The target is a methyltransferase domain-containing protein. Its site combines helices, strands and loops, with an exposed hydrophobic stretch flanked by acidic and basic side chains. The binder is a nanobody, numbered sequentially rather than by an antibody scheme. All structures and binding outcomes here are computer predictions, not measurements.

Target: MWDERYAASDRVWSAGPNAEVERIVSPWPPGRALDLGAGEGRHAIWLASLGWRVTAVDFSAVGLGKGESEATRRGLAVDWAVADARSWQPSPGVLYDLVLVAYLHLPEDVLGRCRRWLAPGGALVVVGHALRNLTDGVGGPQDPALLHTLDELRAASEDLHVERCEELVRHTEGGDAIDAVLVARRPAA

Starting nanobody: QVQLVESGGGSVQAGGSLRLSCAASGVDEDINSEGWFRQAPGKQREFVAAISWDDGTTYYADSVKGRFTITRDNAKNTMYLQMDSLKPEDTAVYYCNARRDDDDYDNFYYWGQGTQVTVSS

Modelled complex:
Amino acid sequence: MWDERYAASDRVWSAGPNAEVERIVSPWPPGRALDLGAGEGRHAIWLASLGWRVTAVDFSAVGLGKGESEATRRGLAVDWAVADARSWQPSPGVLYDLVLVAYLHLPEDVLGRCRRWLAPGGALVVVGHALRNLTDGVGGPQDPALLHTLDELRAASEDLHVERCEELVRHTEGGDAIDAVLVARRPAA
Amino acid sequence: QVQLVESGGGSVQAGGSLRLSCAASGVDEDINSEGWFRQAPGKQREFVAAISWDDGTTYYADSVKGRFTITRDNAKNTMYLQMDSLKPEDTAVYYCNARRDDDDYDNFYYWGQGTQVTVSS
């Protein structure tokens, strides 16, 4: 049952990005961004509205199609790519100032691949459900293989400068969710 | 637990037709989209076709437009891919997938185990 009071705590998708992603990325100067696992493109559209040059990759042509319609309506340009995120890679030589992996629930090690696409000084930002969410939180995937641990995130950022690697509580209408957050940076040249 | 089961794969000669099915079970909420990907030996998995549960909008890769048709039977929770005018280049394992999301921005992606399509010249 949908509750029309939802706007007080978390906005419906039309309100923009995940709040933690917004807090992390908003102060950064725009460059090239990759939204890996973009879904309907909430983050991609938000980034484009801030002046980022965005590539949005997702398995779902339908999801990306909804994002493309919304971006067109708002006069925003995004490079939409329907692809299997588990094997997709950018054109040779393309690097990103931001690689965002937000709530992308795959068992495969996507993080080990995508950090190589960072430009010097670029950041990898991962936000998603923590493994502890199964026992202590609400929502999200129930398969442990799809959830993040801090050990996994540290291993995936071993050759980067880690600015944040922590669990956070996110308050939702259904209760508290427990997320894992990584912010890691490739050294500047 | 959403589960997807493909069927209808097989061998045909070039110019022939096949119809793939993808039966979905264990749905807790409506899946908002379904689609097909394929993977030929030594190649990356590539998009083939997708259909929206919301409004029935369809999407096709350029390589299959005009030859493949995706449809859905809501009563049976089954998606179909009608493949006409098949070419040897269509030889691949075909995977159905489904996506649903929730209010937490989560994207839940489900995959079938795949069905082989072989098109001989």
């Amino acid at each position: 049952m949908w509750d029309e009071r939802y706007a007080a705590s978390d906005r419906v998708w039309s309100a923009g990005p995940n709040a933690e992603v917004e807090r992390i990325v908003s102060p950064w100067p725009p460059g090239r961004a990759l939204d890996l696992g973009a879904g309907e493109g909430r983050h991609a559209i938000w980034l484009a509205s801030l002046g980022w040059r965005v590539t949005a990759v997702d398995f779902s042509a339908v999801g990306l199609g909804k994002g493309e319609s919304e971006a067109t309506r708002r006069g925003l340009a995004v490079d939409w790519a329907v692809a299997d995120a588990r094997s997709w890679q950018p054109s040779p030589g393309v690097l990103y100032d931001l690689v965002l992996v937000a709530y992308l629930h795959l068992p495969e090690d996507v993080l080990g691949r995508c950090r190589r696409w960072l430009a010097p000084g670029g950041a990898l930002v991962v936000v998603g459900h923590a493994l502890r969410n199964l026992t202590d939180g609400v929502g999200g995937p129930q398969d442990p293989a799809l959830l993040h641990t801090l050990d996994e995130l540290r291993a995936a950022s071993e050759d980067l400068h880690v600015e944040r690697c922590e669990e956070l509580v996110r308050h939702t209408e259904g209760g508290d969710a427990i997320d894992a957050v990584l912010v890691a940076r490739r050294p500047a040249a | 637990q959403v589960q997807l089961v493909e069927s209808g794969g097989g061998s045909v000669q070039a110019g022939g037709s096949l119809r793939l099915s993808c039966a979905a079970s264990g749905v807790d909420e409506d899946i908002n989209s379904e689609g097909w990907f394929r993977q030929a030996p030594g190649k990356q998995r590539e998009f083939v076709a997708a259909i929206s549960w919301d409004d029935g909008t369809t999407y096709y890769a350029d390589s299959v437009k005009g030859r493949f048709t995706i449809t859905r039977d809501n009563a049976k929770n089954t998606m179909y891919l009608q493949m006409d005018s098949l070419k040897p280049e269509d030889t691949a394992v075909y995977y159905c997938n489904a996506r649903r999301d929730d209010d937490d921005y989560d994207n839940f992606y489900y995959w079938g185990q795949g069905t082989q399509v072989t098109v001989s010249s």

The starting design is the first reference. Each trial mutates the reference, and only a higher-ranking variant replaces it.

The first trial is R99→Q in CDR3, where the arginine forms a salt bridge with target E40 and rests against S60. Predicted affinity decreases sharply. Glutamine hydrogen-bonds to S60 but cannot pair charges with E40, which probably explains the loss.

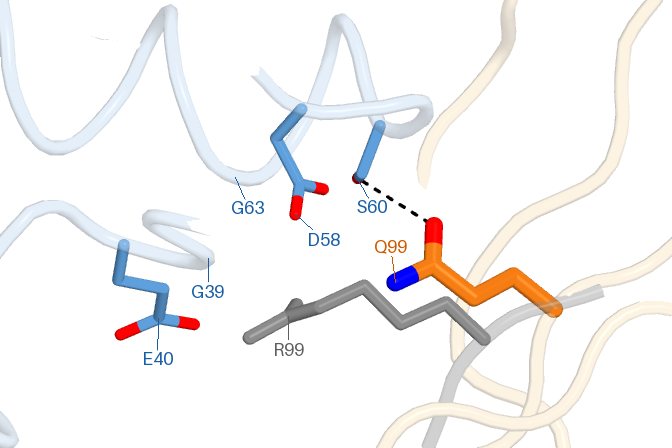
R99→Q near target E40 and S60, with the old side chain gray, the new one orange and target residues blue. In every panel, a dashed line is a polar contact in that particular model; the text counts only contacts that most of the models share.

Next is Y59→N in CDR2, whose ring lies across target A61, V62 and G65. The variant is predicted to bind much more weakly. Asparagine reaches only A61, suggesting that this nonpolar patch needs a broad cover.

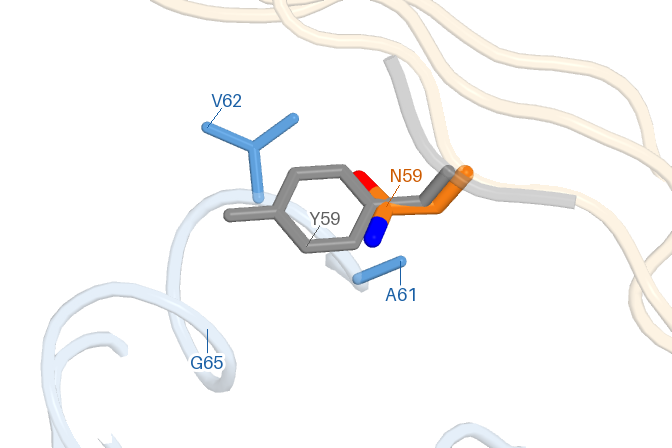
Y59→N beside target A61, V62 and G65.

Trial 3 combines R99→Q with Y109→A, also in CDR3. The arginine pairs with target E40, while the tyrosine hydrogen-bonds to D58 and touches F59. This ranks far lower. The pose shifts and both new residues touch F59, but R99→Q alone was already costly, so the alanine's share is unclear.

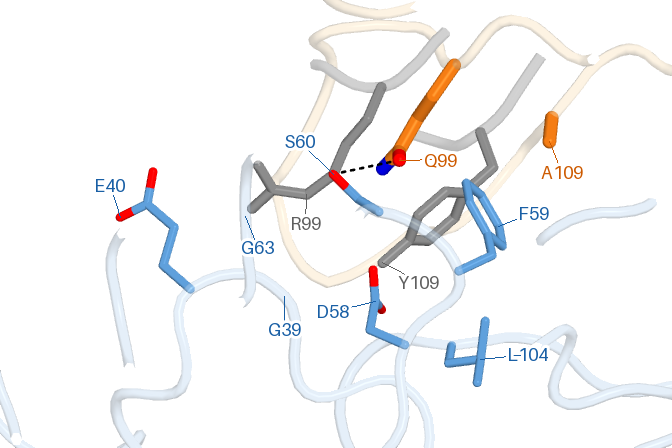
R99→Q and Y109→A near target E40, D58 and F59.

Trial 4 pairs Y109→A, at that same D58 and F59 contact, with N32→Y in CDR1, where asparagine grazes target E40 and V62. The pair is expected to hurt considerably. Y32 settles against target V62 and G63, but the tyrosine's bond to D58 and binder R99's salt bridge disappear, plausibly outweighing that gain.

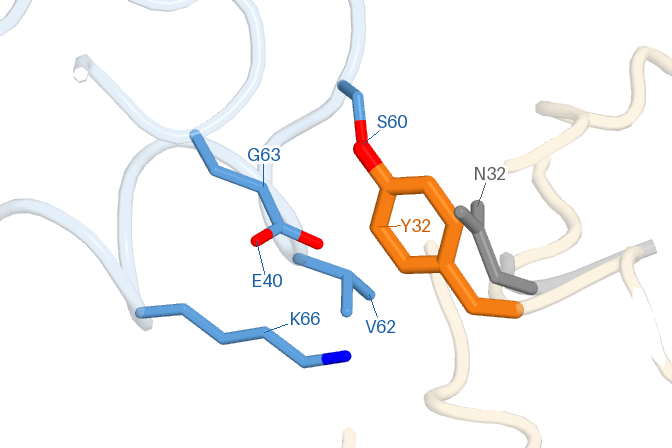
N32→Y near target E40, V62 and G63.

In trial 5, R99→K alters the partner of target E40, and D103→Y replaces a CDR3 residue with no lasting contact. Predicted affinity falls steeply. Y103 reaches target A8 and R11, yet lysine makes no salt bridge, hinting that charge alone cannot replace arginine's reach and geometry.

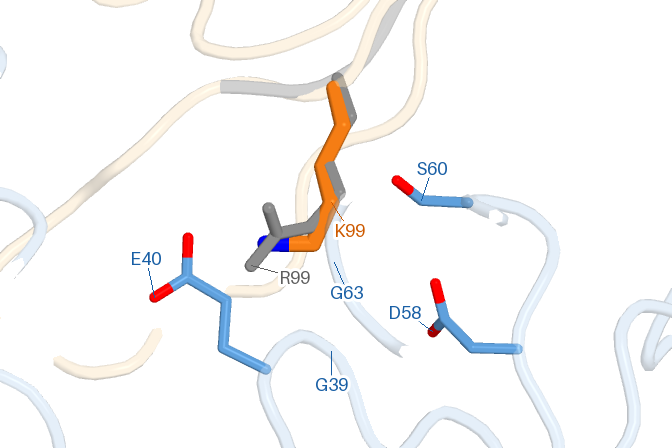
R99→K near target E40 and S60.

Trial 6 makes N32→Y, at the fringe of target E40 and V62, and Y105→G, in a CDR3 residue lying against target N18 and R42. The design is predicted to bind more tightly and becomes the reference, carrying both mutations forward. Neither new residue holds a steady contact, but binder E34 and R99 gain hydrogen bonds to target S60. Glycine may let the loop settle better, though neither mutation is tested alone.

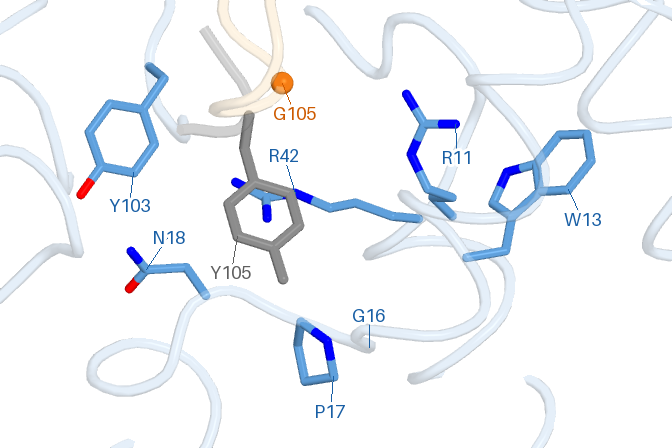
Y105→G near target N18 and R42.

Trial 7 joins R99→Q to F108→Y. Here the arginine engages target E40 and S60, and the CDR3 phenylalanine contacts P141 and L146. Together they are predicted to diminish binding greatly. Glutamine keeps only the S60 bond and tyrosine only P141, so either change could contribute.

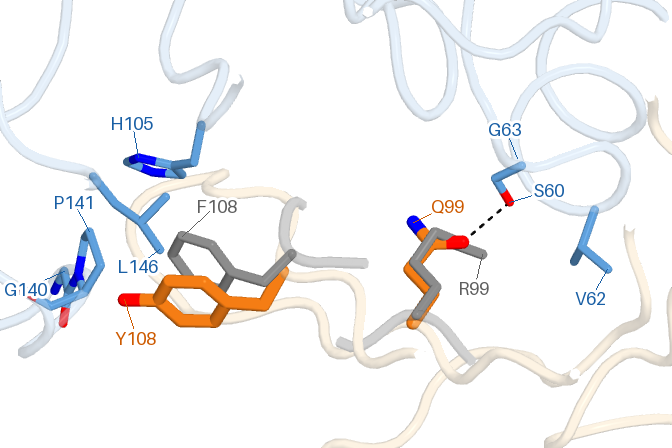
R99→Q and F108→Y near target S60, P141 and L146.

In trial 8, R99→Q, again at the E40 salt bridge, accompanies N107→I, in a CDR3 residue brushing target G39, Y103 and L104. The result ranks much lower. The pose moves and isoleucine finds little to touch, apparently offering nothing in return for the lost charge pair.

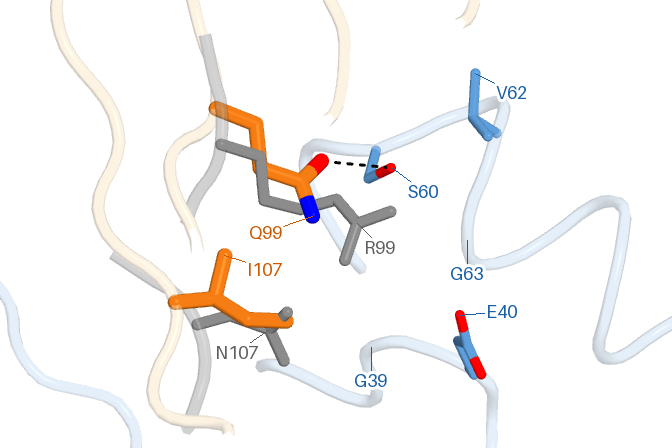
N107→I and R99→Q near target G39, E40 and S60.

Trial 9 makes A50→T in CDR2, at the edge of target A61 and V62, and D101→T in CDR3, where aspartate sits near the like-charged target E40. Predicted affinity drops heavily. No reliable pose emerges, so contacts cannot explain why.

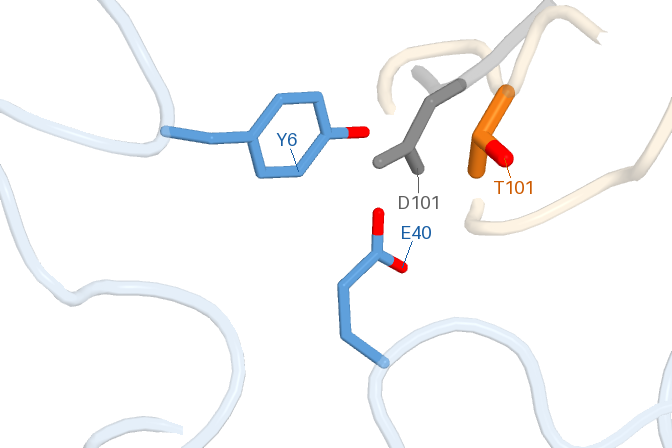
D101→T with target Y6 and E40.

Trial 10 combines R99→K, at target E40 and S60, with Y109→W, where tyrosine bonds to target D58 and touches F59 and L104. Much weaker binding is predicted. Lysine again misses E40, and tryptophan touches F59 and S60 without bonding to D58. Losing these polar links is the likely cost.

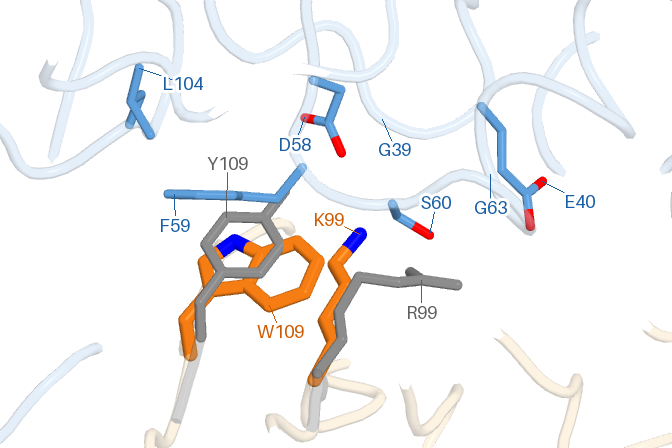
Y109→W and R99→K near target E40, D58 and F59.

Trial 11 is D101→R alone, reversing the charge beside target E40. Predicted affinity increases, and the mutation enters the reference. The pose shifts, with R101 forming a salt bridge to E40 and lying along target A8 and V12, while binder Y32 meets E40, V62 and G63. Turning repulsion into attraction probably outweighs the nearness of the positive target K66.

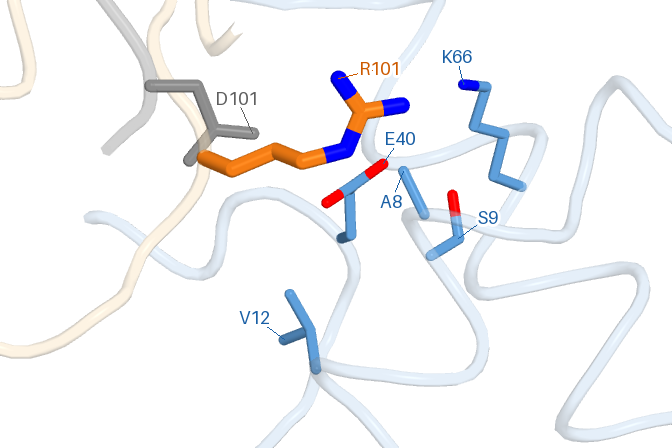
D101→R among target A8, V12, E40 and K66.

Trial 12 makes S33→A and R99→Q. The CDR1 serine bonds to target S60 and touches V62, while R99 now pairs with target D58 and bonds to the G37 backbone. These mutations are expected to hurt substantially. Alanine keeps only V62, and glutamine only S60, suggesting that the polar network matters, though the blame cannot be divided.

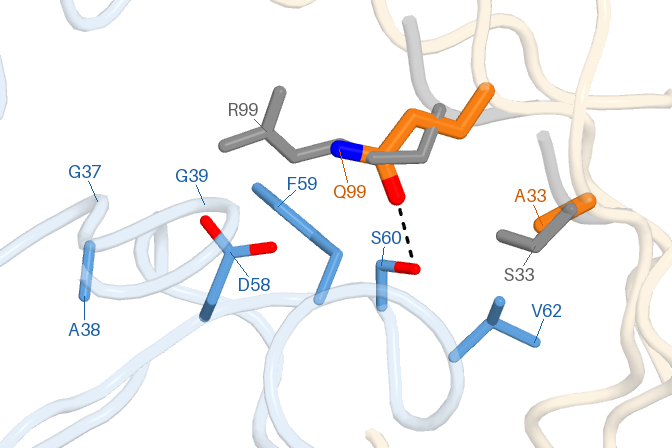
R99→Q and S33→A near target G37, D58, S60 and V62.

In trial 13, Y32→K replaces the ring against target E40, V62 and G63, and D103→G removes a side chain that skims target R42. The variant ranks lower. Neither replacement makes a steady contact, and in the shifted pose binder R99 trades D58 for E40. The missing aromatic contact is a plausible cause.

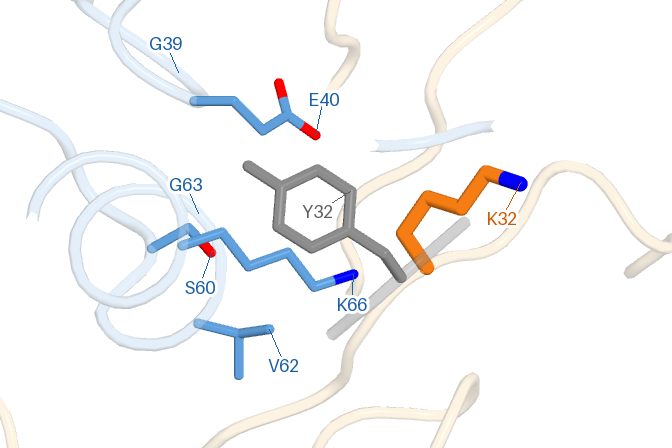
Y32→K near target E40, V62 and G63.

Trial 14 pairs A98→E, in a CDR3 residue just touching target F59, with R101→S, at the contact with target A8, V12 and E40. Predicted affinity decreases markedly. Glutamate adds no contact, serine only skims target R5, and binder R99 loses D58. Serine presumably lacks the necessary length and charge, although the added acid may also hurt.

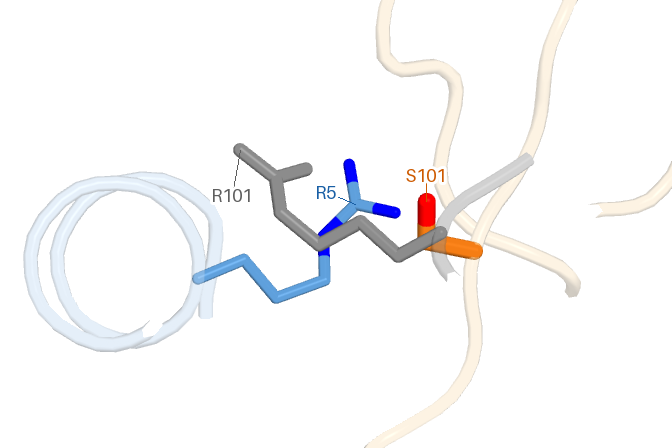
R101→S near target R5, with the old binder laid onto the new pose.

Trial 15 is N107→F, whose asparagine now rests on target P141 and L146. It is predicted to bind far more weakly. Phenylalanine lies against target G39 and E40 instead, and binder Y32 loses its contacts as the pose changes. The ring may be too bulky for the original position.

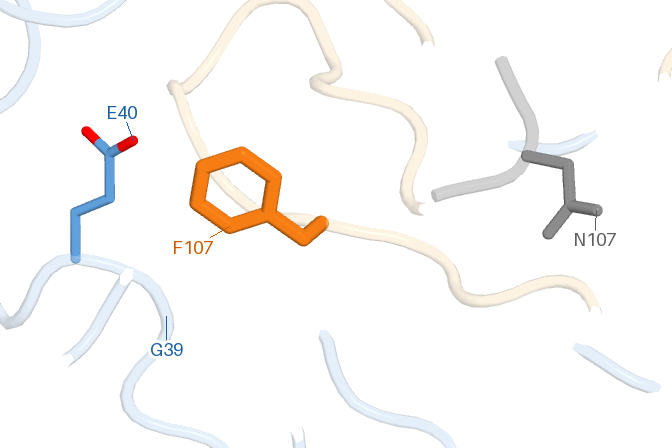
N107→F near target G39 and E40, with the old binder laid onto the new pose.

Trial 16 combines E34→M, in a CDR1 residue now without steady contact, with R99→Q, in the arginine engaging target G37, D58, F59 and S60. Predicted affinity is essentially unchanged, so the reference stays. Methionine makes no lasting contact and glutamine bonds to S60, while the pose shifts and binder Y32 hydrogen-bonds to target E40 and K66. The contacts do not clearly explain this tolerance, but R99 appears replaceable in some settings.

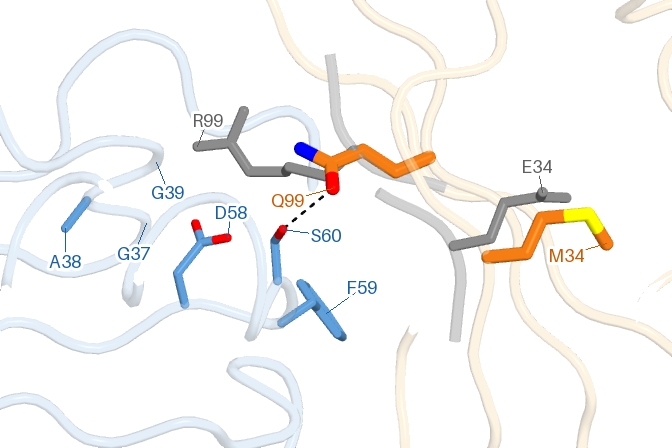
R99→Q and E34→M near target G37, D58, F59 and S60.

The best design is that of trial 11, carrying N32→Y, Y105→G and D101→R. It ranks far above the start and has a confidently predicted interface.

Final nanobody: QVQLVESGGGSVQAGGSLRLSCAASGVDEDIYSEGWFRQAPGKQREFVAAISWDDGTTYYADSVKGRFTITRDNAKNTMYLQMDSLKPEDTAVYYCNARRRDDDGDNFYYWGQGTQVTVSS

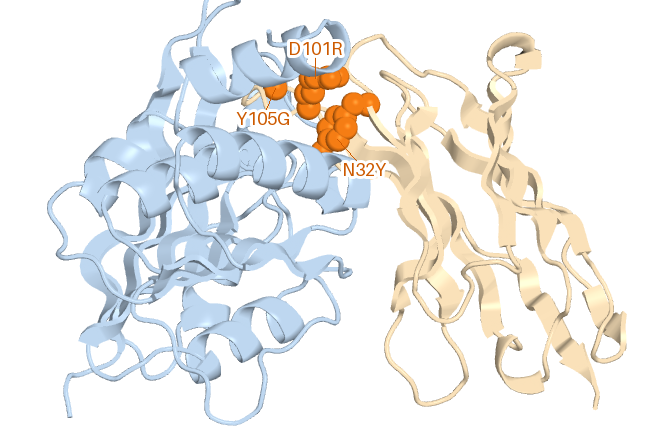
The final complex, with the target pale blue, the binder pale orange and the mutated side chains as orange spheres.

Against this target, the predictions favor long, positive side chains facing the acidic residues: binder R101 for target E40 and, in most settings, binder R99 for target D58. They also favor aromatic cover on the neighboring hydrophobic stretch. Binder Y59 lies over target A61 and V62, while binder F37, F47 and W111, never varied, meet target F59, A83 and V82. Tyrosines at binder 32 and 109 and glycine at 105 belong to the favored design, though their evidence comes only from combined mutations.

The predictions argue against an acid at binder 101, a small polar residue at 59 and a bulky ring at 107. Lysine or glutamine at 99 usually accompanies weaker predicted binding, and new contacts elsewhere seldom make up for a lost salt bridge.